Q: What is the target, and where does the binder sit on it? These are the starting sequences.

Target: MKHTLILLFSTVLSMTITAQEADAYKKVTTSFTEHFNQQDAAAIFELYTPETQNDITKEGVAAFVKGCYSQFGKLTQTEFQNTSGKVHTYTATFEKASLSMELLLDDQDKIISIQFDQL

Binder: QDDDEDEEELEELMRFFAAMFRFRLERYELEGVSPEELIEKSRAFIALMMRVFEEFMRALLRRRQQQ

A model of the two together, with the target as the first chain:
């Protein structure tokens, strides 16, 4: 019996389980991508929790989206990387740059926080 | 007029950045990140915000040159 094959198989399974993207997060990143590329700030604003909506405005979202789109172009891909607690980390690939993207949703699948950083 | 709209847009962008930064600080406190890591993450965030802000400044300069 090949002990090496068993160990490799077990390691792959463990990595897959640990790195699995939650379905709600995939749906939200897909919606965000569509709205970002249409520069639909009102639709993006609606993705946030009511609590976050008290701290930001549709106009602020519009300014951020406009600036990001002008600077980086279309968001062409979000690739899931890992989780830390409920935070999901992605590589967000734009036409002109790739950024790190961290997403946290509440129990209603609304955005508590979405954060971009340089890689 | 156009100048007032640019200032309002910039103010709303700064409000959005402040909310983003506030959430980051709260998260860092809960995660217990080191002071060194906090400084590094804050510097990276500011650098990204400056790139977004740069586009608004270019747009403002273009509009004022067309007056």
């Amino acid at each position: 019996m090949k002990h090496t094959l068993i160990l490799l198989f077990s390691t792959v399974l463990s990595m897959t389980i640990t790195a699995q993207e939650a379905d709600a997060y995939k749906k939200v990143t897909t919606s965000f991508t569509e709205h970002f590329n249409q520069q639909d700030a009102a639709a993006i604003f609606e993705l946030y929790t009511p609590e976050t909506q008290n701290d930001i405005t549709k106009e602020g979202v519009a300014a951020f989206v406009k600036g990001c789109y002008s600077q980086f172009g279309k968001l062409t891909q979000t690739e899931f990387q890992n989780t830390s607690g409920k935070v999901h980390t992605y590589t967000a690939t734009f036409e002109k740059a790739s950024l790190s993207m961290e997403l946290l949703l509440d129990d209603q699948d609304k955005i508590i926080s979405i954060q971009f950083d340089q890689l | 007029q156009d100048d007032d709209e640019d200032e309002e847009e910039l103010e709303e962008l700064m409000r959005f950045f402040a909310a983003m930064f506030r959430f980051r600080l709260e998260r860092y406190e809960l995660e217990g990140v080191s002071p060194e890591e906090l400084i590094e993450k804050s510097r990276a965030f500011i650098a990204l915000m400056m790139r977004v802000f740069e586009e608004f400044m270019r747009a403002l300069l273009r509009r004022r040159q067309q007056q």

A: The target is a DUF3887 domain-containing protein from Aquimarina. Its site combines a largely helical stretch, from T52 to F72, with strands that include L99, E102 and I112 to D117. The 67-residue minibinder lays two helices across it. Every structure and effect described here comes from a computed prediction of how well the chains fit together, not from measurement.

Q: What does F56Y do in the first round?

A: Computed binding stays about level. The binder's ring still rests on target A63 and now reaches K66, to no evident benefit. The parent sequence, meaning the best design so far, is unchanged.

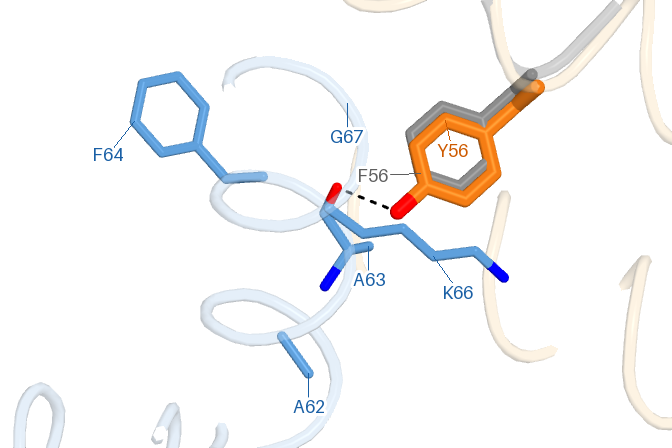
F56Y near target A63 and K66, with the old side chain gray, the new one orange and target residues blue. In every panel, a dashed line is a polar contact in that particular model; only those that persist from model to model count as bonds in the text.

Q: And F23M?

A: The modelled interaction gets weaker. Either side chain touches target T52, but binder M20 loses its hold on target Q115, and binder L48 leaves target L99. The cost may therefore be indirect.

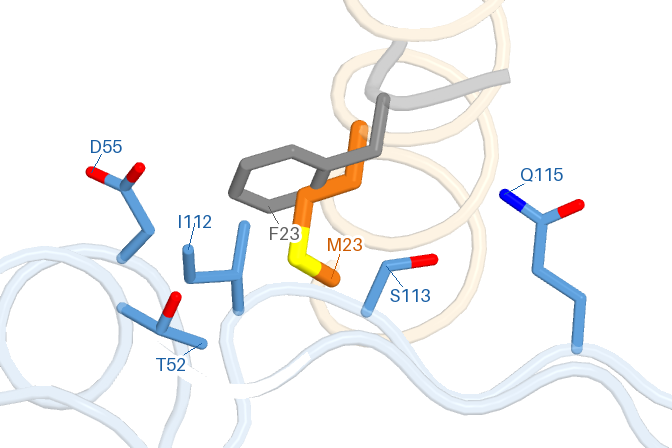
F23M beside target T52, I112 and Q115.

Q: What about L48F?

A: Computed binding goes up, and L48F enters the parent sequence. Phenylalanine keeps leucine's contacts with target F72, L99, F116 and D117 and adds F64 and C68, so it probably fills this mostly nonpolar pocket better. Nearby, binder A44 and F45 gain backbone hydrogen bonds with target Q118 and D117, although binder M20 and V52 lose touch with target F64.

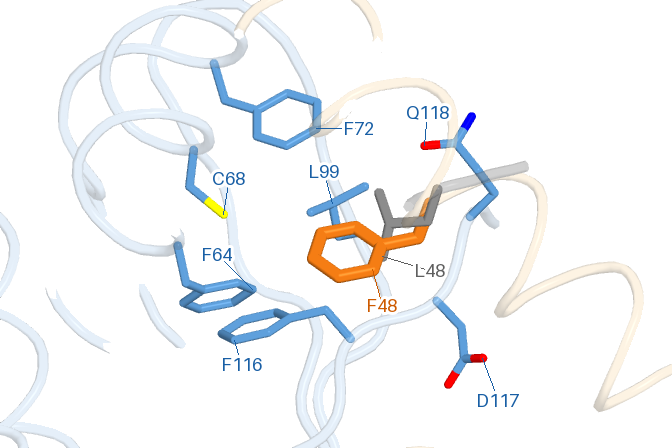
L48F among target F64, C68, F72, L99 and F116.

Q: How do E9M, F17N, E55I and R58Q fare together?

A: Computed binding drops sharply. On the binder, M9 cannot keep the salt bridge to target K66, and N17 gives up the packing against target F64. Binder I55 trades target S70 for G67, while position 58 has no stable contact either way. The first two losses are plausible causes, but neither is isolated.

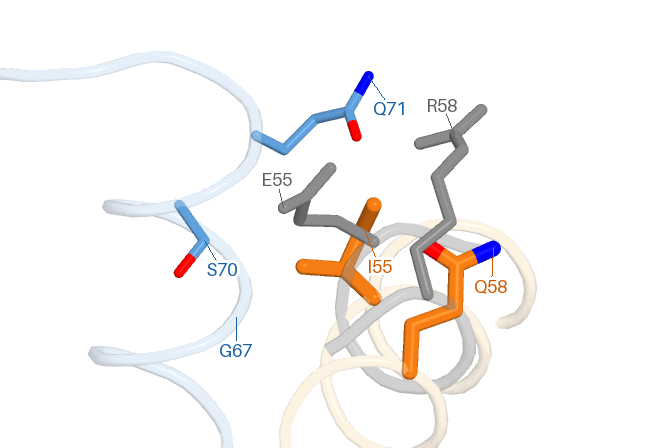
E55I and R58Q with target G67, S70 and Q71.

Q: What comes of A19V, M20Q, F23M and A59M?

A: The modelled interaction gets stronger, and all four are carried forward. Binder V19 settles against target D55 and I56, which alanine only grazes. Binder Q20 keeps the backbone hydrogen bond with target Q115 and adds another bond to it, while binder M59 reaches target K66 and S70. Binder M23 lies on target I112 and S113, as F23 does by this stage. Since F23M alone is unfavorable earlier, it may simply be tolerated here.

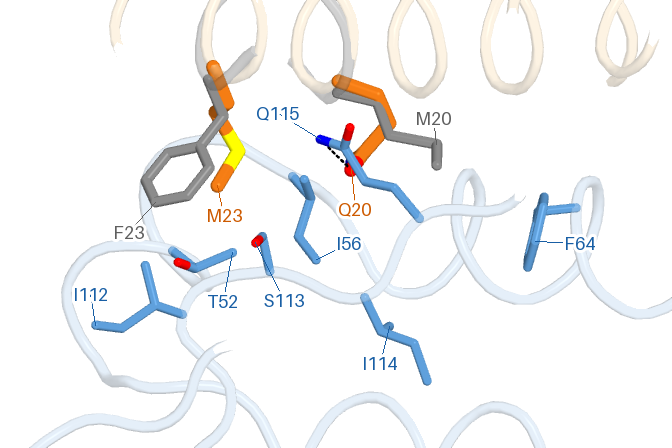
F23M and M20Q near target I112, S113 and Q115.

Q: And V19I, F45R, E55S and R63P?

A: Computed binding goes down. Binder I19 keeps valine's partners, and R45 adds a hydrogen bond to the backbone of target F116. However, the short binder S55 loses the hydrogen bond to target S70 and most of its packing. Binder P63 removes a positive charge near target K66, but proline may disturb the helix.

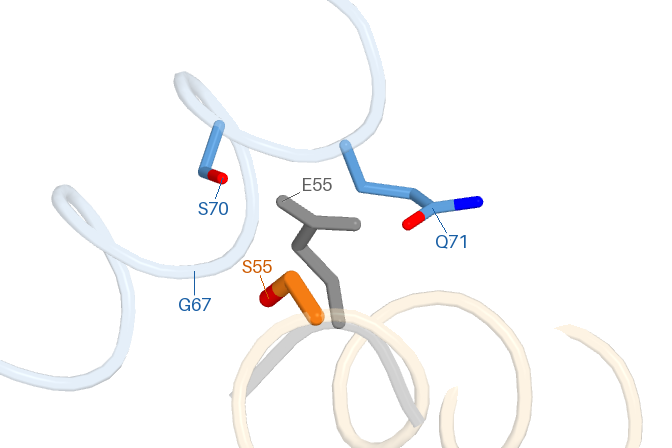
E55S beside target G67, S70 and Q71.

Q: What happens with F48K, F56L, R62L and R63Q?

A: The modelled interaction gets much weaker, and the binder shifts. Its K48 forms a salt bridge with target D117 but abandons the nonpolar pocket, probably the main cost. Binder L56 now meets target F64, G67 and C68, binder Q63 bonds to target S70, and binder L62 has no lasting partner.

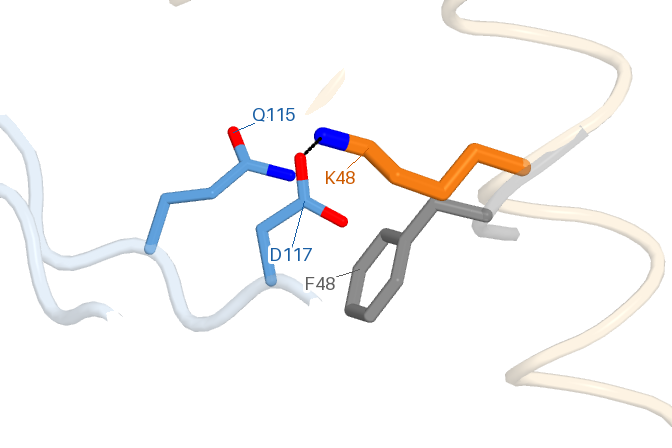
F48K near target Q115 and D117, with the old binder laid onto the new pose.

Q: How about E9L, E12L, F16Y and R51W?

A: This round lowers computed binding. The leucines keep some packing but forfeit the salt bridge to target K66 and the hydrogen bond to target T57. Binder Y16 adds a hydrogen bond to target Y48, and binder W51 spreads onto target A97, L99 and Q118. The lost polar contacts may outweigh these additions.

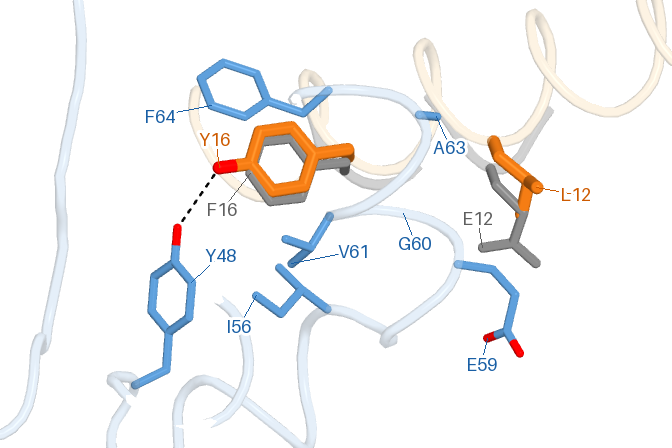
F16Y and E12L with target Y48, I56, E59 and F64.

Q: What do E9L, L13F, Q20E and R62L give?

A: A much weaker modelled interaction. Binder E20 loses the hydrogen bonds to target Q115, perhaps because glutamate brings a charge and lacks glutamine's donor group. The salt bridge to target K66 goes again. Binder F13 keeps leucine's contacts with target A63 and F64, though binder F17 comes off F64, and binder L62 stays clear of the target.

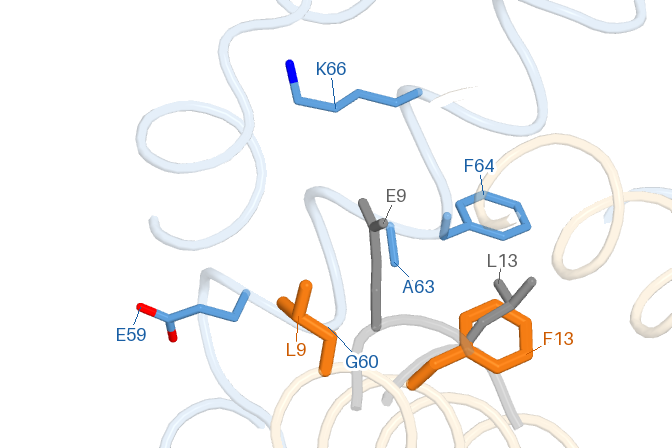
L13F and E9L near target A63, F64 and K66.

Q: And Q20H alone?

A: Computed binding falls steeply. Histidine bonds to target Y48 instead of Q115, and the backbone hydrogen bond between binder A44 and target Q118 also disappears. This single edit suggests that glutamine's link to Q115 helps seat the binder along the target's strand.

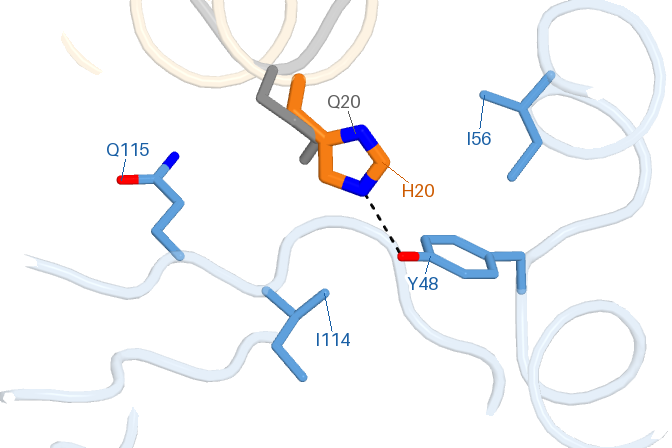
Q20H with target Y48, I114 and Q115.

Q: What does E12K do?

A: It weakens the modelled interaction. Lysine still lies against target E59 but forms no salt bridge with it, and the hydrogen bond to target T57 is gone. That bond seems worth more than placing opposite charges near each other.

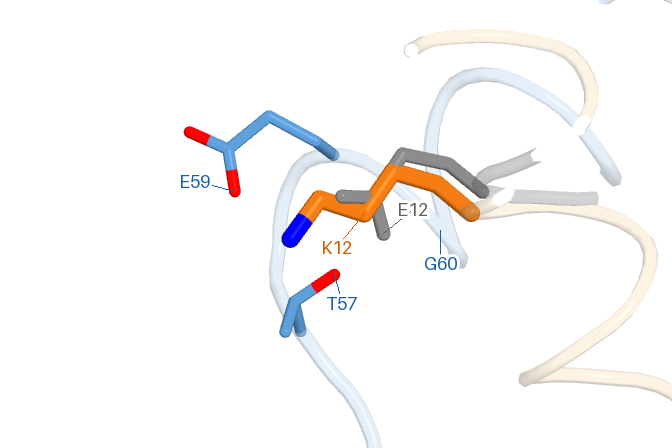
E12K beside target T57, E59 and G60.

Q: What about F16R, E55I and F56Y?

A: Computed binding goes far down, and the binder cannot be placed reliably, so its new contacts are unknown. In the parent sequence, F16 covers target I56, G60, V61 and F64. Arginine plausibly suits that nonpolar patch poorly, but E55I also removes the group that bonds to target S70.

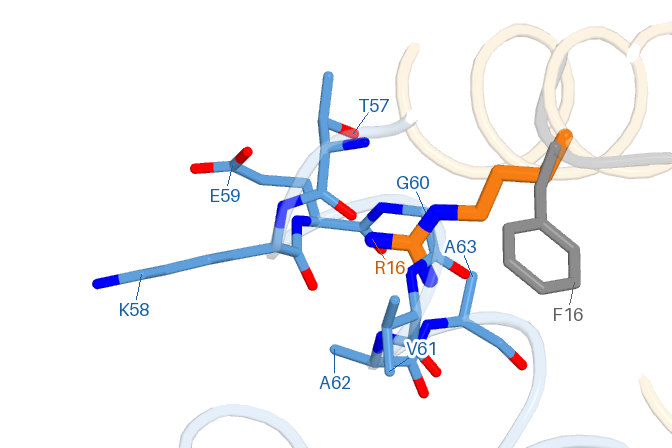
F16R near target G60 and V61, with the variant laid onto the earlier design's pose.

Q: How does the round with R27M, F45N, R51I and M59N go?

A: The modelled interaction becomes far weaker. Binder M27 swaps the salt bridge to target E102 for packing on V87 and L104, and binder I51 loses the backbone hydrogen bond with target Q71. Binder M23 also leaves target I112 and S113. New hydrogen bonds, from binder N45 to target Q115 and F116 and from binder N59 to target S70, apparently cannot compensate.

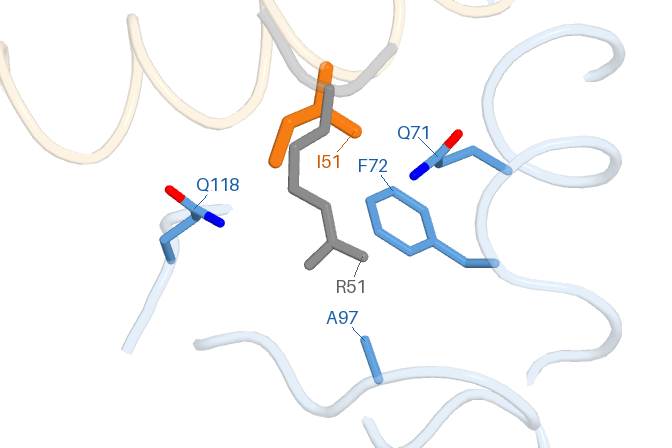
R51I with target Q71, F72 and Q118.

Q: And E8A?

A: Computed binding hardly moves, and the edit is not kept. Neither side chain makes lasting contact with the target.

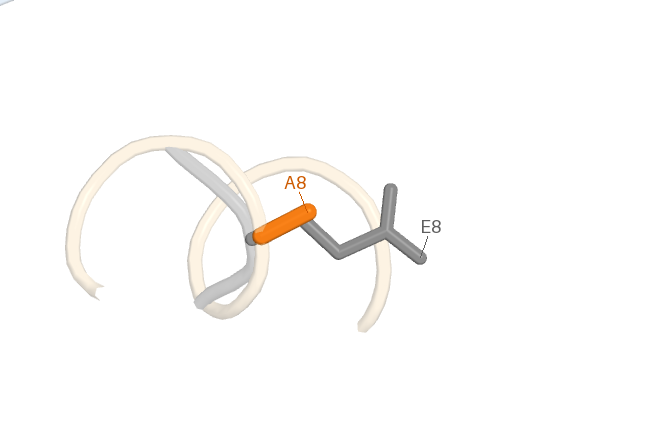
E8A, with no target residue close enough to be drawn.

Q: What follows from D6L, L38T and F45M?

A: Computed binding goes up, so all three join the parent sequence. Binder M45 retains the backbone hydrogen bond with target D117 and adds packing on Q115. Binder L6 only brushes target K66, and binder T38 is off the interface. Elsewhere, binder R24 gains a salt bridge to target E102, and binder R27 meets target V87. No one edit can take the credit.

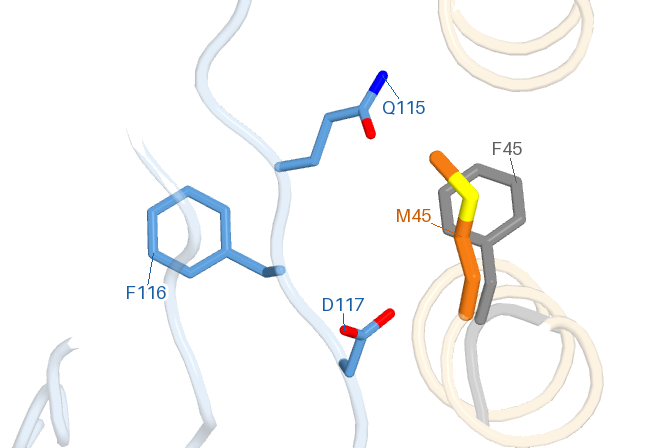
F45M beside target Q115, F116 and D117.

Q: What about F16L, R24Y, F48L and R51L?

A: The modelled interaction weakens greatly. Binder L16 loses target V61, and binder L48 loses target F64 and C68, undoing the earlier pocket filling. Binder Y24 gives up the salt bridges to target E102 and D117, while binder L51 keeps target F72 but loses the bond with Q71. These losses probably add up.

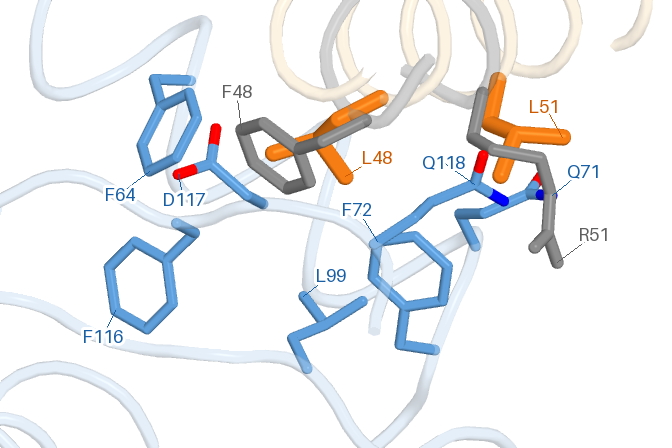
F48L and R51L among target F64, Q71, F72 and F116.

Q: And E12R, F16E, A44N and R58Y?

A: Computed binding goes down. Binder E16 no longer reaches target V61 or F64, and binder R12 and Y58 lose the hydrogen bonds to target T57 and Q71. Binder N44 keeps alanine's contacts. The contacts do not explain why the drop is not steeper with a charge on that nonpolar patch.

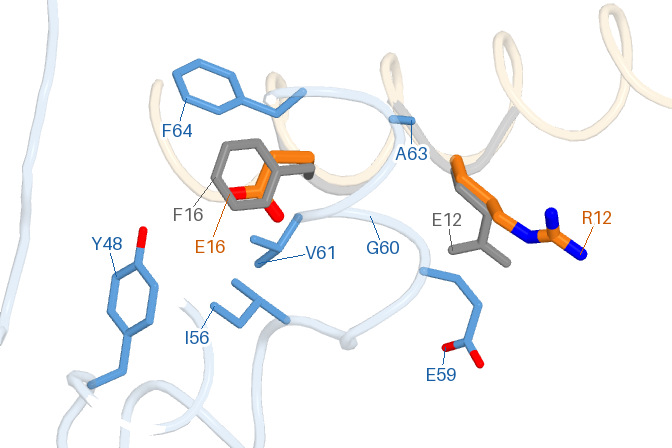
F16E and E12R near target I56, E59, V61 and F64.

Q: What do I39A, M50E and F56Y do?

A: The modelled interaction is about as strong as before, so the parent sequence stands. Binder positions 39 and 50 make no stable target contact. Binder Y56 adds a hydrogen bond to the backbone of target A63, but again tyrosine brings no evident gain.

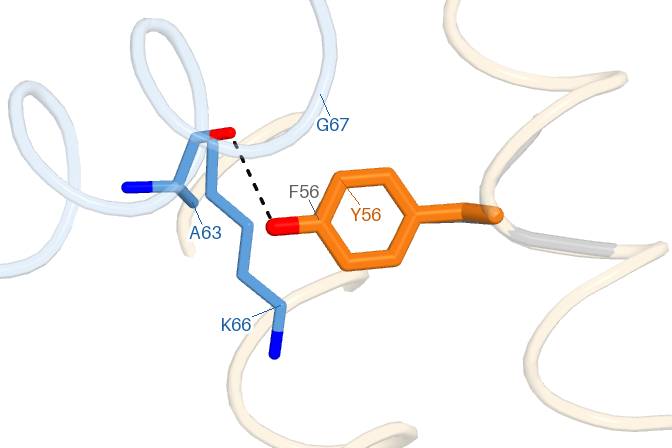
F56Y beside target A63, K66 and G67.

Q: Which design comes out best?

A: The one carrying D6L, A19V, M20Q, F23M, L38T, F45M, L48F and A59M. Its computed binding is far stronger than the starting design's, and its interface is predicted with confidence.

Final binder: QDDDELEEELEELMRFFAVQFRMRLERYELEGVSPEETIEKSRAMIAFMMRVFEEFMRMLLRRRQQQ

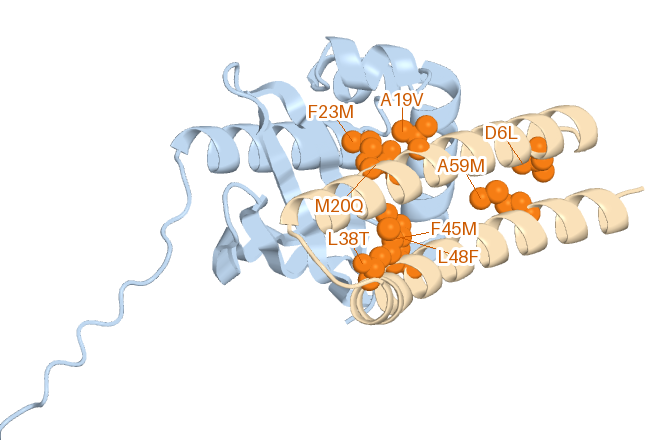
The whole final complex, with the target pale blue, the binder pale orange and side chains that differ from the start as orange spheres.

Q: So what does this target want from a binder?

A: The predictions favor nonpolar packing bordered by specific polar contacts. Single edits give the clearest support for binder F48 in the pocket around target F64, F72 and F116, binder Q20 bonding to target Q115, and binder E12 bonding to target T57.

Grouped edits suggest, less firmly, an aromatic binder F16 over target I56 to F64, and nonpolar side chains at binder positions 17, 19, 45 and 59. They also favor binder R24 and R27 facing the acidic residues of the target's strands, binder E9 paired with target K66, and binder E55 bonding to target S70.

The predictions disfavor designs that shrink or charge binder positions 16 and 48, replace binder Q20 with histidine or glutamate, or trade the bordering salt bridges for nonpolar contacts.